User: How does a small helical protein hold a surface that mixes greasy patches, exposed tryptophans and charges of both signs? Greasy side chains suit the first two, but any charge buried without a partner is costly. The target here is a bacterial Peptidase S24/S26A/S26B/S26C domain-containing protein, and the binder is a 65-residue minibinder.
Target: MLDMRTLQGFEARRPLALPLLGSRAVAGFPSPADDHMERRLDLNEHVVRNPISTFFLRVDGDSMSGAGILTGDLIVVDKSLSARAGTIVVAEVGGEFTVKHLERDTAGAWSLRADSPRWPGWSLPFTPECRIWGTVVAVVRRC
Starting binder: MTIDEEIDEAERRLRELRERYPGPSDDARRLFKIIRQLRRRGASDARLRRLIAQFHRMADFIEAQ

In silico complex, binder last:
Amino acid sequence: MLDMRTLQGFEARRPLALPLLGSRAVAGFPSPADDHMERRLDLNEHVVRNPISTFFLRVDGDSMSGAGILTGDLIVVDKSLSARAGTIVVAEVGGEFTVKHLERDTAGAWSLRADSPRWPGWSLPFTPECRIWGTVVAVVRRC
Amino acid sequence: MTIDEEIDEAERRLRELRERYPGPSDDARRLFKIIRQLRRRGASDARLRRLIAQFHRMADFIEAQ
């Protein structure tokens, strides 16, 4: 009566809480005496609030490099968050996904702004054919 | 020029940008798609012309790099 699919149903995502060192790093040496409340950190719990609605996307392009989002990065995107002015979003524009700043002007019009030091941050008007897919909550880069 | 002729001119320019500057012209392509969508939805010629002017300013900047 041993079923291998029962083992797959038992699969647990184990917490991975690792030491969070030094809240006061000086000259590259953290101070362990000042870290009593935040000694351990699980990165998934830190960056993911809503796992069912959260996805990873791979970044291709540099239109957001001025916001620290580089080609090859992973972005953590939560589809359950309400989009707000000043956030970074994944939007669908013309059938394509793109990463932009979500902005609102003084007249209340929404726009999508690139952020790249290579050229000015141009804004696209947010039209009814545009959709917000989700909000970028974290960037993960492997060095 | 008619608005449709202005859109056709922008489309020809976009094709040239995409051939020479495929990454840098991504947002110019997205703006052009927005222009087409707004034309289909009956946006005014004045609104379309403002967006077409923005498209040409983006193209000018891309080509000057």
């Amino acid at each position: 009566m041993l079923d291998m699919r029962t083992l797959q149903g038992f699969e647990a995502r184990r917490p991975l809480a690792l030491p969070l060192l030094g809240s006061r790093a000086v000259a590259g040496f953290p101070s362990p005496a000042d870290d009593h409340m935040e000694r351990r950190l699980d990165l998934n719990e830190h960056v993911v609030r809503n796992p069912i609605s959260t996805f990873f996307l791979r970044v291709d392009g540099d239109s957001m490099s001025g916001a620290g989002i580089l080609t090859g990065d992973l972005i953590v995107v939560d589809k359950s968050l309400s989009a707000r002015a000043g956030t970074i979003v994944v939007a669908e524009v013309g059938g394509e996904f793109t990463v932009k700043h979500l902005e609102r002007d003084t007249a209340g019009a929404w726009s999508l702004r690139a952020d790249s030091p290579r050229w000015p941050g141009w804004s696209l008007p947010f039209t009814p054919e545009c959709r917000i897919w989700g909000t970028v909550v974290a960037v993960v880069r492997r060095c | 020029m008619t608005i449709d002729e202005e859109i056709d001119e922008a489309e020809r320019r976009l094709r040239e940008l995409r051939e020479r500057y495929p990454g840098p012209s991504d947002d110019a392509r997205r703006l052009f798609k927005i222009i087409r969508q707004l034309r289909r939805r009956g946006a005014s010629d004045a609104r379309l012309r403002r967006l077409i002017a923005q498209f040409h300013r983006m193209a000018d900047f891309i080509e000057a790099q």

Model: One caution first: the structures, and the direction of every change in binding, are computed, and no measurement has confirmed them. In the starting model, the binder's helix 2 runs over target residues V93, E96, T98, K100 and L124, reaching E129 at its far end. Helix 3 covers W119, W122, S123 and P125. Each variant is compared with the current lead, and its edits are carried forward only if predicted binding improves.

User: Start with helix 3. The binder's M58 packs on the target's W122, and F61 packs on W119 and P120. What happens with M to E at position 58 and F to H at position 61 together?

Model: Computed binding goes down sharply. E58 keeps only a marginal touch on W122, and H61 has no steady contact with the target. A likely reason is that two greasy side chains have given way to more polar ones beside the tryptophans. The edits come together, so their shares can't be separated.

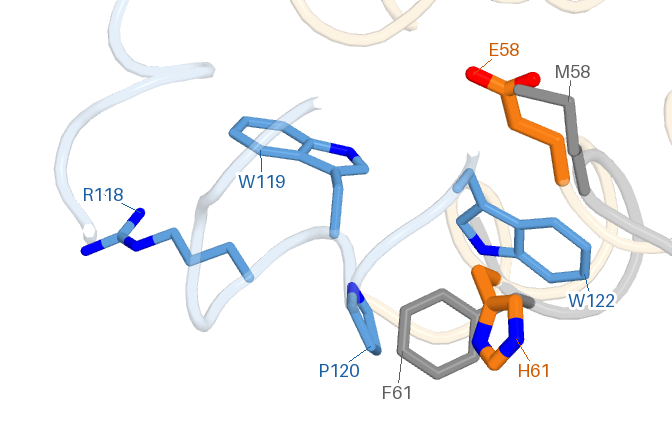
Close-up of the edits F to H at position 61 and M to E at position 58, with target residues R118, W119, P120 and W122; the old side chains are gray, the new ones orange and the target's residues blue. Dashes in these pictures mark polar contacts in a single prediction; some don't hold up in repeat predictions, and the text doesn't count them.

User: Next, two polar contacts. D27 on helix 2 forms a salt bridge with the target's K100, and the side chain of Q54 on helix 3 hydrogen-bonds to the backbone of S123. The variant has D to S at position 27 and Q to T at position 54.

Model: It is far less likely to bind, by the model. The prediction doesn't settle on a placement for this variant, so its new contacts can't be read. Serine has no charge to offer K100, which may be part of the loss, but the threonine edit is there too.

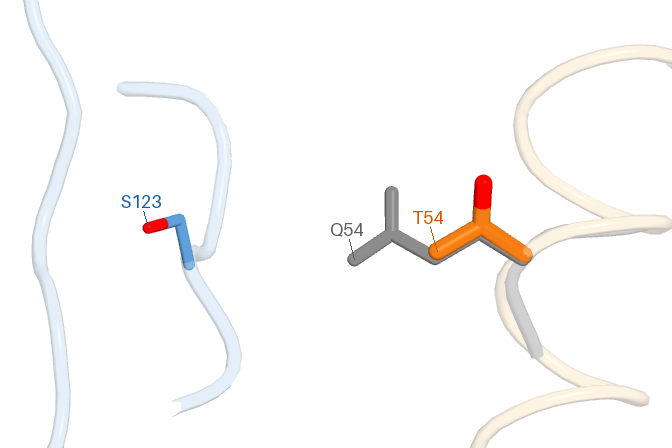
Close-up of the edit Q to T at position 54, with the variant laid onto the earlier design's pose and target residue S123 shown.

User: Now K33, in the middle of helix 2. Its side chain hydrogen-bonds to the backbone of G94, packs on that glycine and forms a salt bridge with E96. The edits are K to I at position 33 and D to E at position 45, a helix 3 residue with no steady target contact.

Model: Predicted affinity is higher, even though the hydrogen bond and the salt bridge both disappear. I33 still packs on G94, E45 touches nothing steadily, and F61 now reaches W122 as well. Perhaps a greasy side chain suits this spot better than a charged one, though the second edit leaves some doubt. Both I33 and E45 are carried into the current lead.

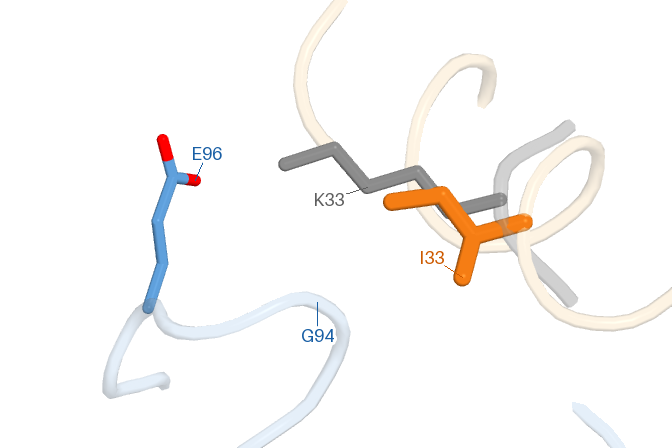
Close-up of the edit K to I at position 33, with target residues G94 and E96.

User: With those in place, take R to K at position 18, on helix 1 away from the target, and Q to R at position 37, where the glutamine packs on E129.

Model: This variant is less likely to bind, by the model. The contacts don't say why: R37 still packs on E129, and position 18 has no steady contact before or after. The current lead keeps R18 and Q37.

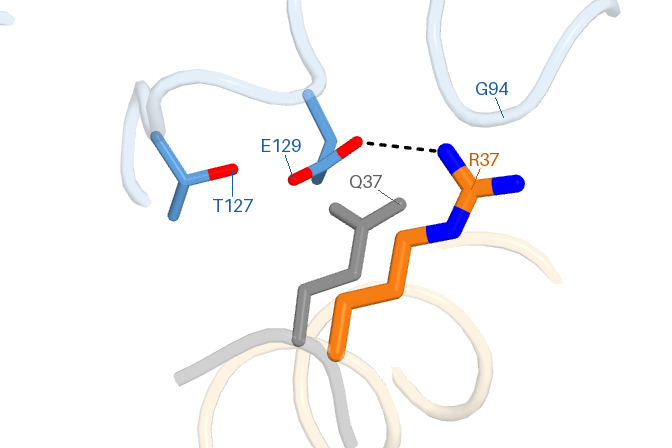
Close-up of the edit Q to R at position 37, with target residues G94, T127 and E129.

User: Back to position 27, this time with a single edit, D to F. The aspartate pairs with K100, but there are tryptophans nearby.

Model: Computed binding drops a long way. F27 actually touches more of the target, packing on K100, A114, W119, W122, S123 and L124. But the salt bridge is gone, P24 loses W119 and R30 loses V93. The likeliest cost is K100 left without its acidic partner, which the extra packing doesn't repay.

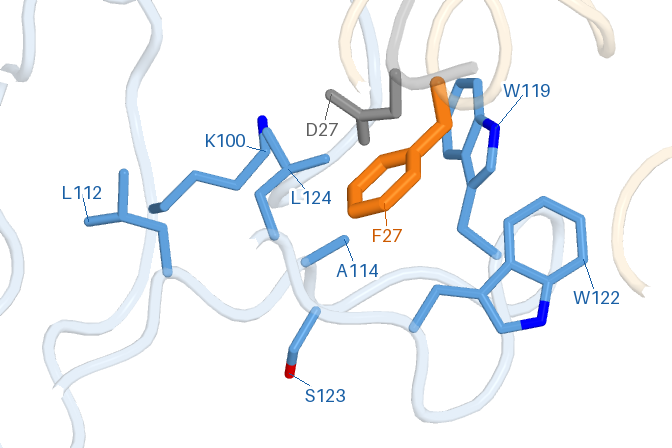
Close-up of the edit D to F at position 27, with target residues K100, L112, A114, W119, W122, S123 and L124.

User: R30 has a mixed role. It packs on V93, T98 and L124 and forms a salt bridge with E96, yet it also sits close to K100, a like charge. What does R to D at position 30 do?

Model: It makes binding far less likely, by the model, and no reliable placement emerges from which to read new contacts. One plausible reason is that aspartate is short and brings a negative charge to a spot beside E96, where arginine offers a long side chain and an opposite charge.

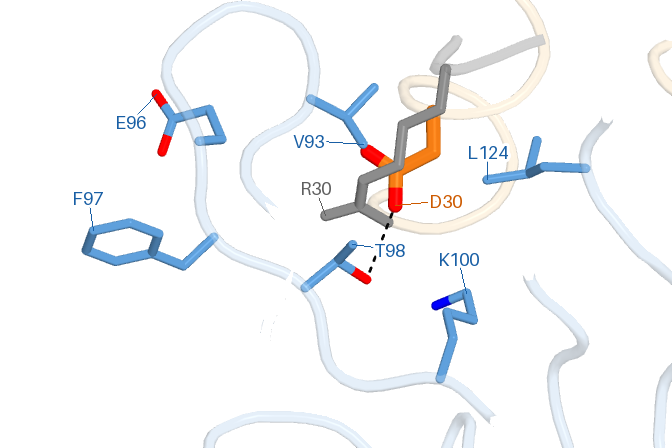
Close-up of the edit R to D at position 30, with target residues V93, E96, F97, T98, K100 and L124.

User: I34 packs on V93, P125 and C130, an entirely greasy setting. Does a larger greasy side chain, I to F at position 34, fit there?

Model: Predicted affinity is much lower. On paper the contacts grow: F34 keeps all three and adds L124 and T127, while Q37 gains a hydrogen bond to T127. The one recorded loss is I33's packing on G94. The contacts don't really explain so large a drop; phenylalanine's bulk may strain the fit.

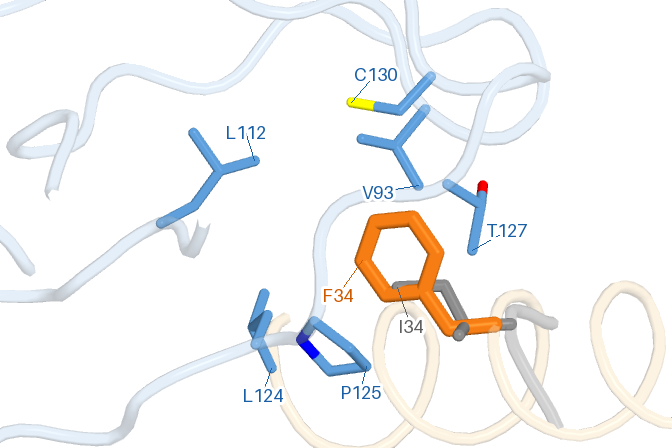
Close-up of the edit I to F at position 34, with target residues V93, L112, L124, P125, T127 and C130.

User: The next variant pairs R to L at position 29, where the arginine forms a salt bridge with E96, with Q to R at position 54, the residue that hydrogen-bonds to S123's backbone.

Model: The model rates it less likely to bind. R54 keeps the hydrogen bond to S123's backbone, but L29 has no steady contact, and R30's salt bridge with E96 disappears as well. I34 gains L124 and F61 gains R118, without rescuing the result. E96 is left with no salt-bridge partner, a reasonable suspect, though the two edits aren't tested apart.

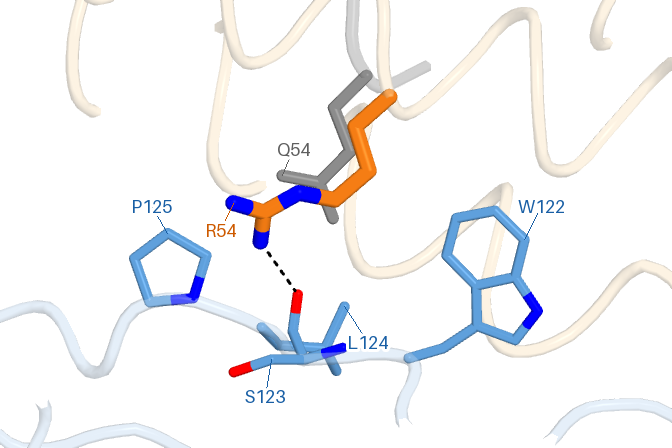
Close-up of the edit Q to R at position 54, with target residues W122, S123, L124 and P125.

User: Position 27 again, now D to L, together with Q to Y at position 37.

Model: Computed binding falls steeply. The variant gets no dependable placement, so neither new side chain's contacts can be described. Like serine and phenylalanine before it, leucine can't pair with K100's charge, but the tyrosine edit may also contribute.

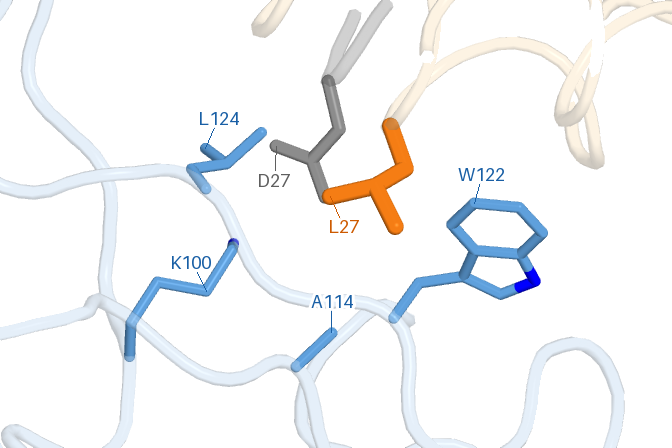
Close-up of the edit D to L at position 27, with target residues K100, A114, W122 and L124.

User: On helix 3, L51 packs on P125 and M58 on W122. The edits are L to T at position 51 and M to Q at position 58.

Model: By the model, this is far less likely to bind. T51 loses P125, while Q58 still packs on W122. Around them, P24 lets go of W119 and F61 of W122; D27 gains W122, I34 gains L124 and Q37 gains a hydrogen bond to T127. Replacing two greasy side chains with polar ones probably weakens this face, but the blame can't be divided.

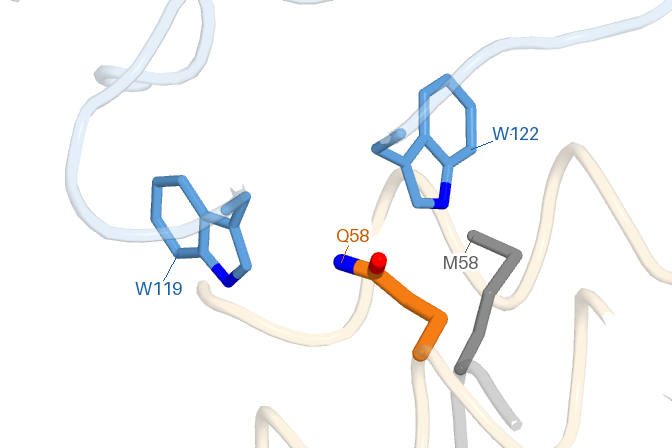
Close-up of the edit M to Q at position 58, with target residues W119 and W122.

User: Toward the end of helix 2, L38 packs on T127. What does L to P at position 38 do?

Model: Predicted affinity is lower. P38 loses T127 and only grazes E129, and R41 stops packing on P128. Proline generally disrupts a helix when placed within one, so a disturbed helix 2 is a fair inference.

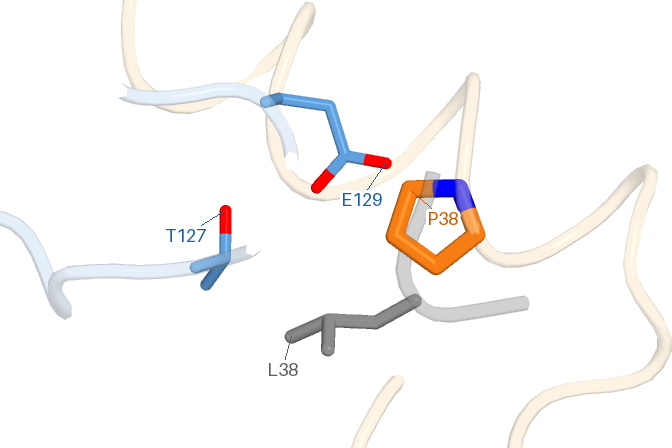
Close-up of the edit L to P at position 38, with target residues T127 and E129.

User: R41, close by, packs on P128 and forms a salt bridge with E129. Consider R to Q at position 41 along with L to M at position 51.

Model: Computed binding goes down. M51 still packs on P125, while Q41 has lost the salt bridge and has only a slight contact with P128. I34 gains T127 and I62 gains W122. The lost charge pair looks the likelier cause, since glutamine is neutral, but the pair of edits doesn't prove it.

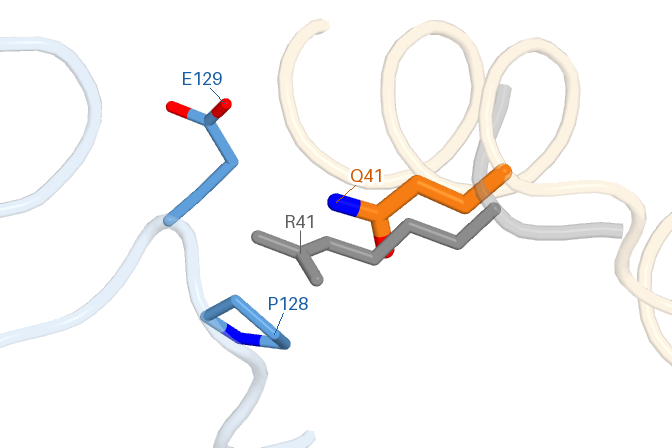
Close-up of the edit R to Q at position 41, with target residues P128 and E129.

User: Position 30 once more, with one edit: R to L. That gives up the salt bridge with E96, but also removes the positive charge near K100.

Model: This variant is more likely to bind, by the model. L30 packs on M1, V93, E96, T98 and L124. Nearby, D26 gains M1, I34 gains L124, and I33 trades G94 for V93. Leucine probably suits the greasy part of this patch and ends the repulsion with K100. L30 joins the current lead, alongside I33 and E45.

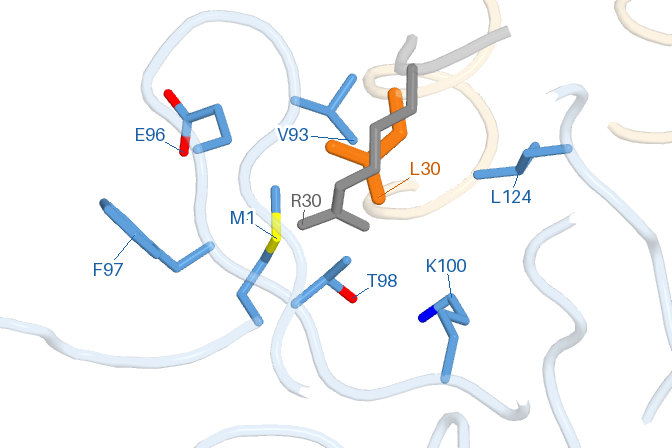
Close-up of the edit R to L at position 30, with target residues M1, V93, E96, F97, T98, K100 and L124.

User: In this lead, Q37 packs on E129 and hydrogen-bonds to T127, and F61 packs on R118, W119, P120 and W122. The edits are Q to R at position 37 and F to E at position 61.

Model: Predicted affinity is higher. E61 keeps W119 and gains a hydrogen bond to W122, giving up its packing on R118, P120 and W122. I62 and Q65 now pack on W119 too. R37 keeps E129 but loses the bond to T127, while I33 loses V93 and I34 loses L124. Glutamate can hydrogen-bond where phenylalanine's side chain can't, which may help, but neither edit can claim the credit. Both R37 and E61 are carried forward.

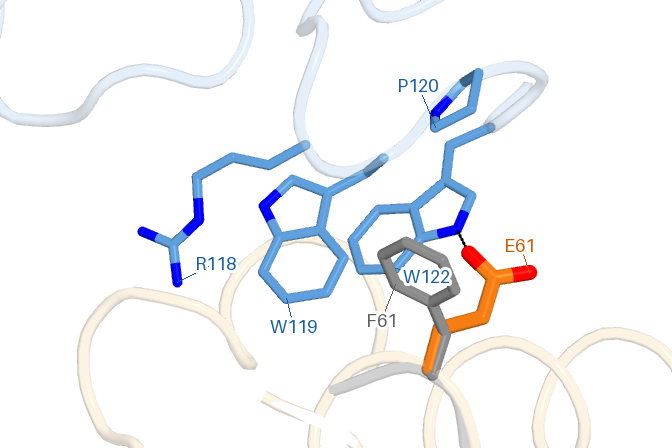
Close-up of the edit F to E at position 61, with target residues R118, W119, P120 and W122.

User: What about L to K at position 38, where leucine packs on T127 and the target's E129 is not far off?

Model: It is less likely to bind, by the model. K38 still packs on T127, and no salt bridge with E129 appears. The contacts barely change, so they offer little explanation; leucine's greasy character may simply suit the spot better.

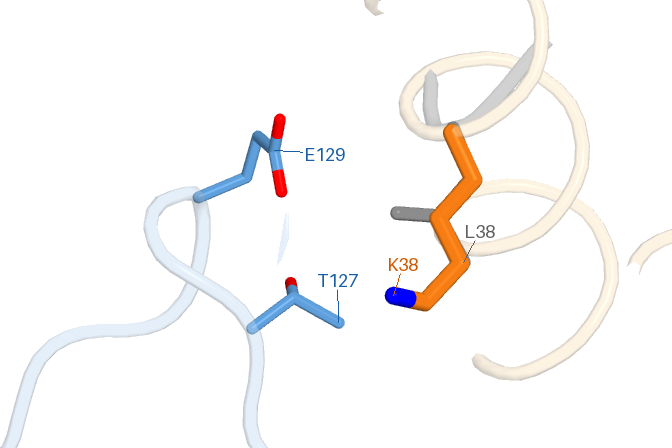
Close-up of the edit L to K at position 38, with target residues T127 and E129.

User: P24, in the loop before helix 2, now makes only slight contact with W119 and W122. The edit is P to M at position 24.

Model: Computed binding goes down. M24 does pack on W119, but E61, I62 and Q65 all lose their packing there. The new side chain seems to take over a tryptophan that three others were sharing.

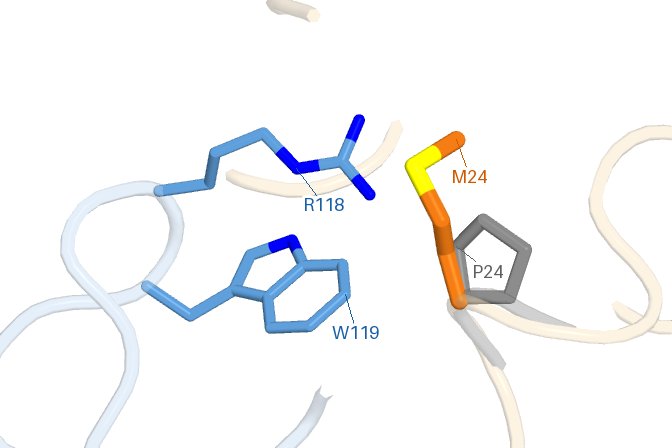
Close-up of the edit P to M at position 24, with target residues R118 and W119.

User: And I to E at position 33, where the isoleucine lies lightly against V93, G94 and E96, combined with E to M at position 61?

Model: The model puts this far below the current lead. M61 packs on W119, P120 and W122 but loses the hydrogen bond to W122, and E33 only brushes G94. A negative charge placed near E96 is a likely problem, though the methionine edit may share the blame.

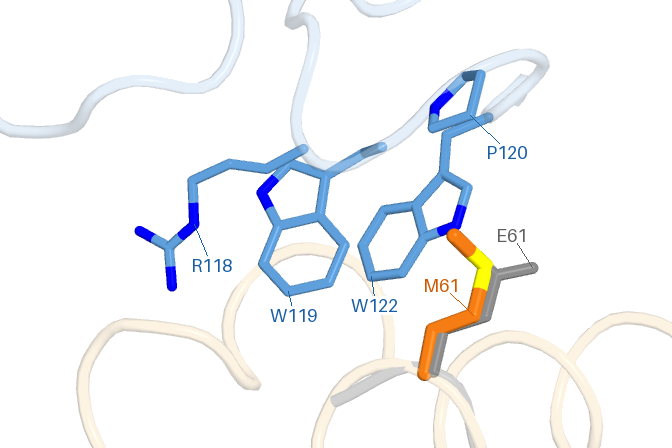
Close-up of the edit E to M at position 61, with target residues R118, W119, P120 and W122.

User: So which design stands as the best, and how does it differ from the start?

Model: It is the lead carrying five edits: R to L at position 30, K to I at 33, Q to R at 37, D to E at 45 and F to E at 61. The model rates it far more likely to bind than the starting design, though whether it really binds is unknown.
Final binder: MTIDEEIDEAERRLRELRERYPGPSDDARLLFIIIRRLRRRGASEARLRRLIAQFHRMADEIEAQ

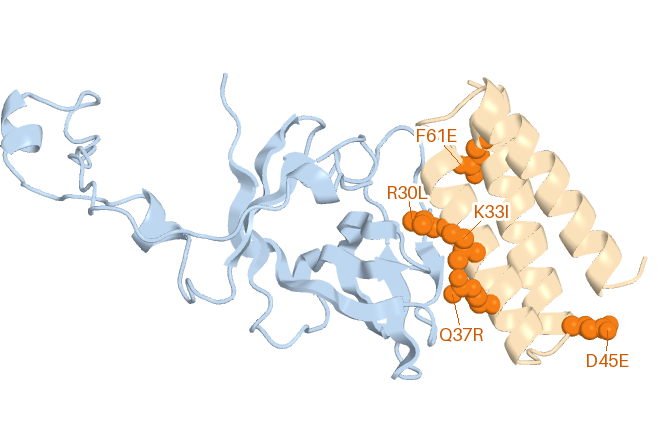
The whole final complex, with the target in pale blue, the binder in pale orange and the side chains that differ from the start as orange spheres.

User: What, then, does this target want from a binder?

Model: The predictions favor a greasy stripe on helix 2, flanked by well-matched charges. L30 covers M1, V93, T98 and L124; there, leucine is predicted to beat arginine, and aspartate does badly. I34 belongs against V93 and P125, and phenylalanine is too much of a change. L38 should stay leucine, since both proline and lysine lower predicted binding. Position 33 seems to prefer isoleucine to lysine or glutamate, though each comparison includes a second edit.

Charges pay where they meet an opposite. D27 faces K100, and all three replacements, serine, phenylalanine and leucine, are predicted to cost a lot; phenylalanine shows it alone. R29 for E96 and R41 for E129 also look worth keeping, on evidence from paired edits.

On helix 3, the predictions favor keeping L51 on P125, Q54 on the backbone of S123 and M58 on W122, again with the doubt that paired edits bring. E61 works in the final design with W119 and W122, but its benefit isn't separated from R37's, and R37 itself accompanies a loss in an earlier lead. Avoid crowding W119 from position 24, putting an acid near E96, or counting contacts alone: F27 and F34 both touch more of the target and are still predicted to bind far less well.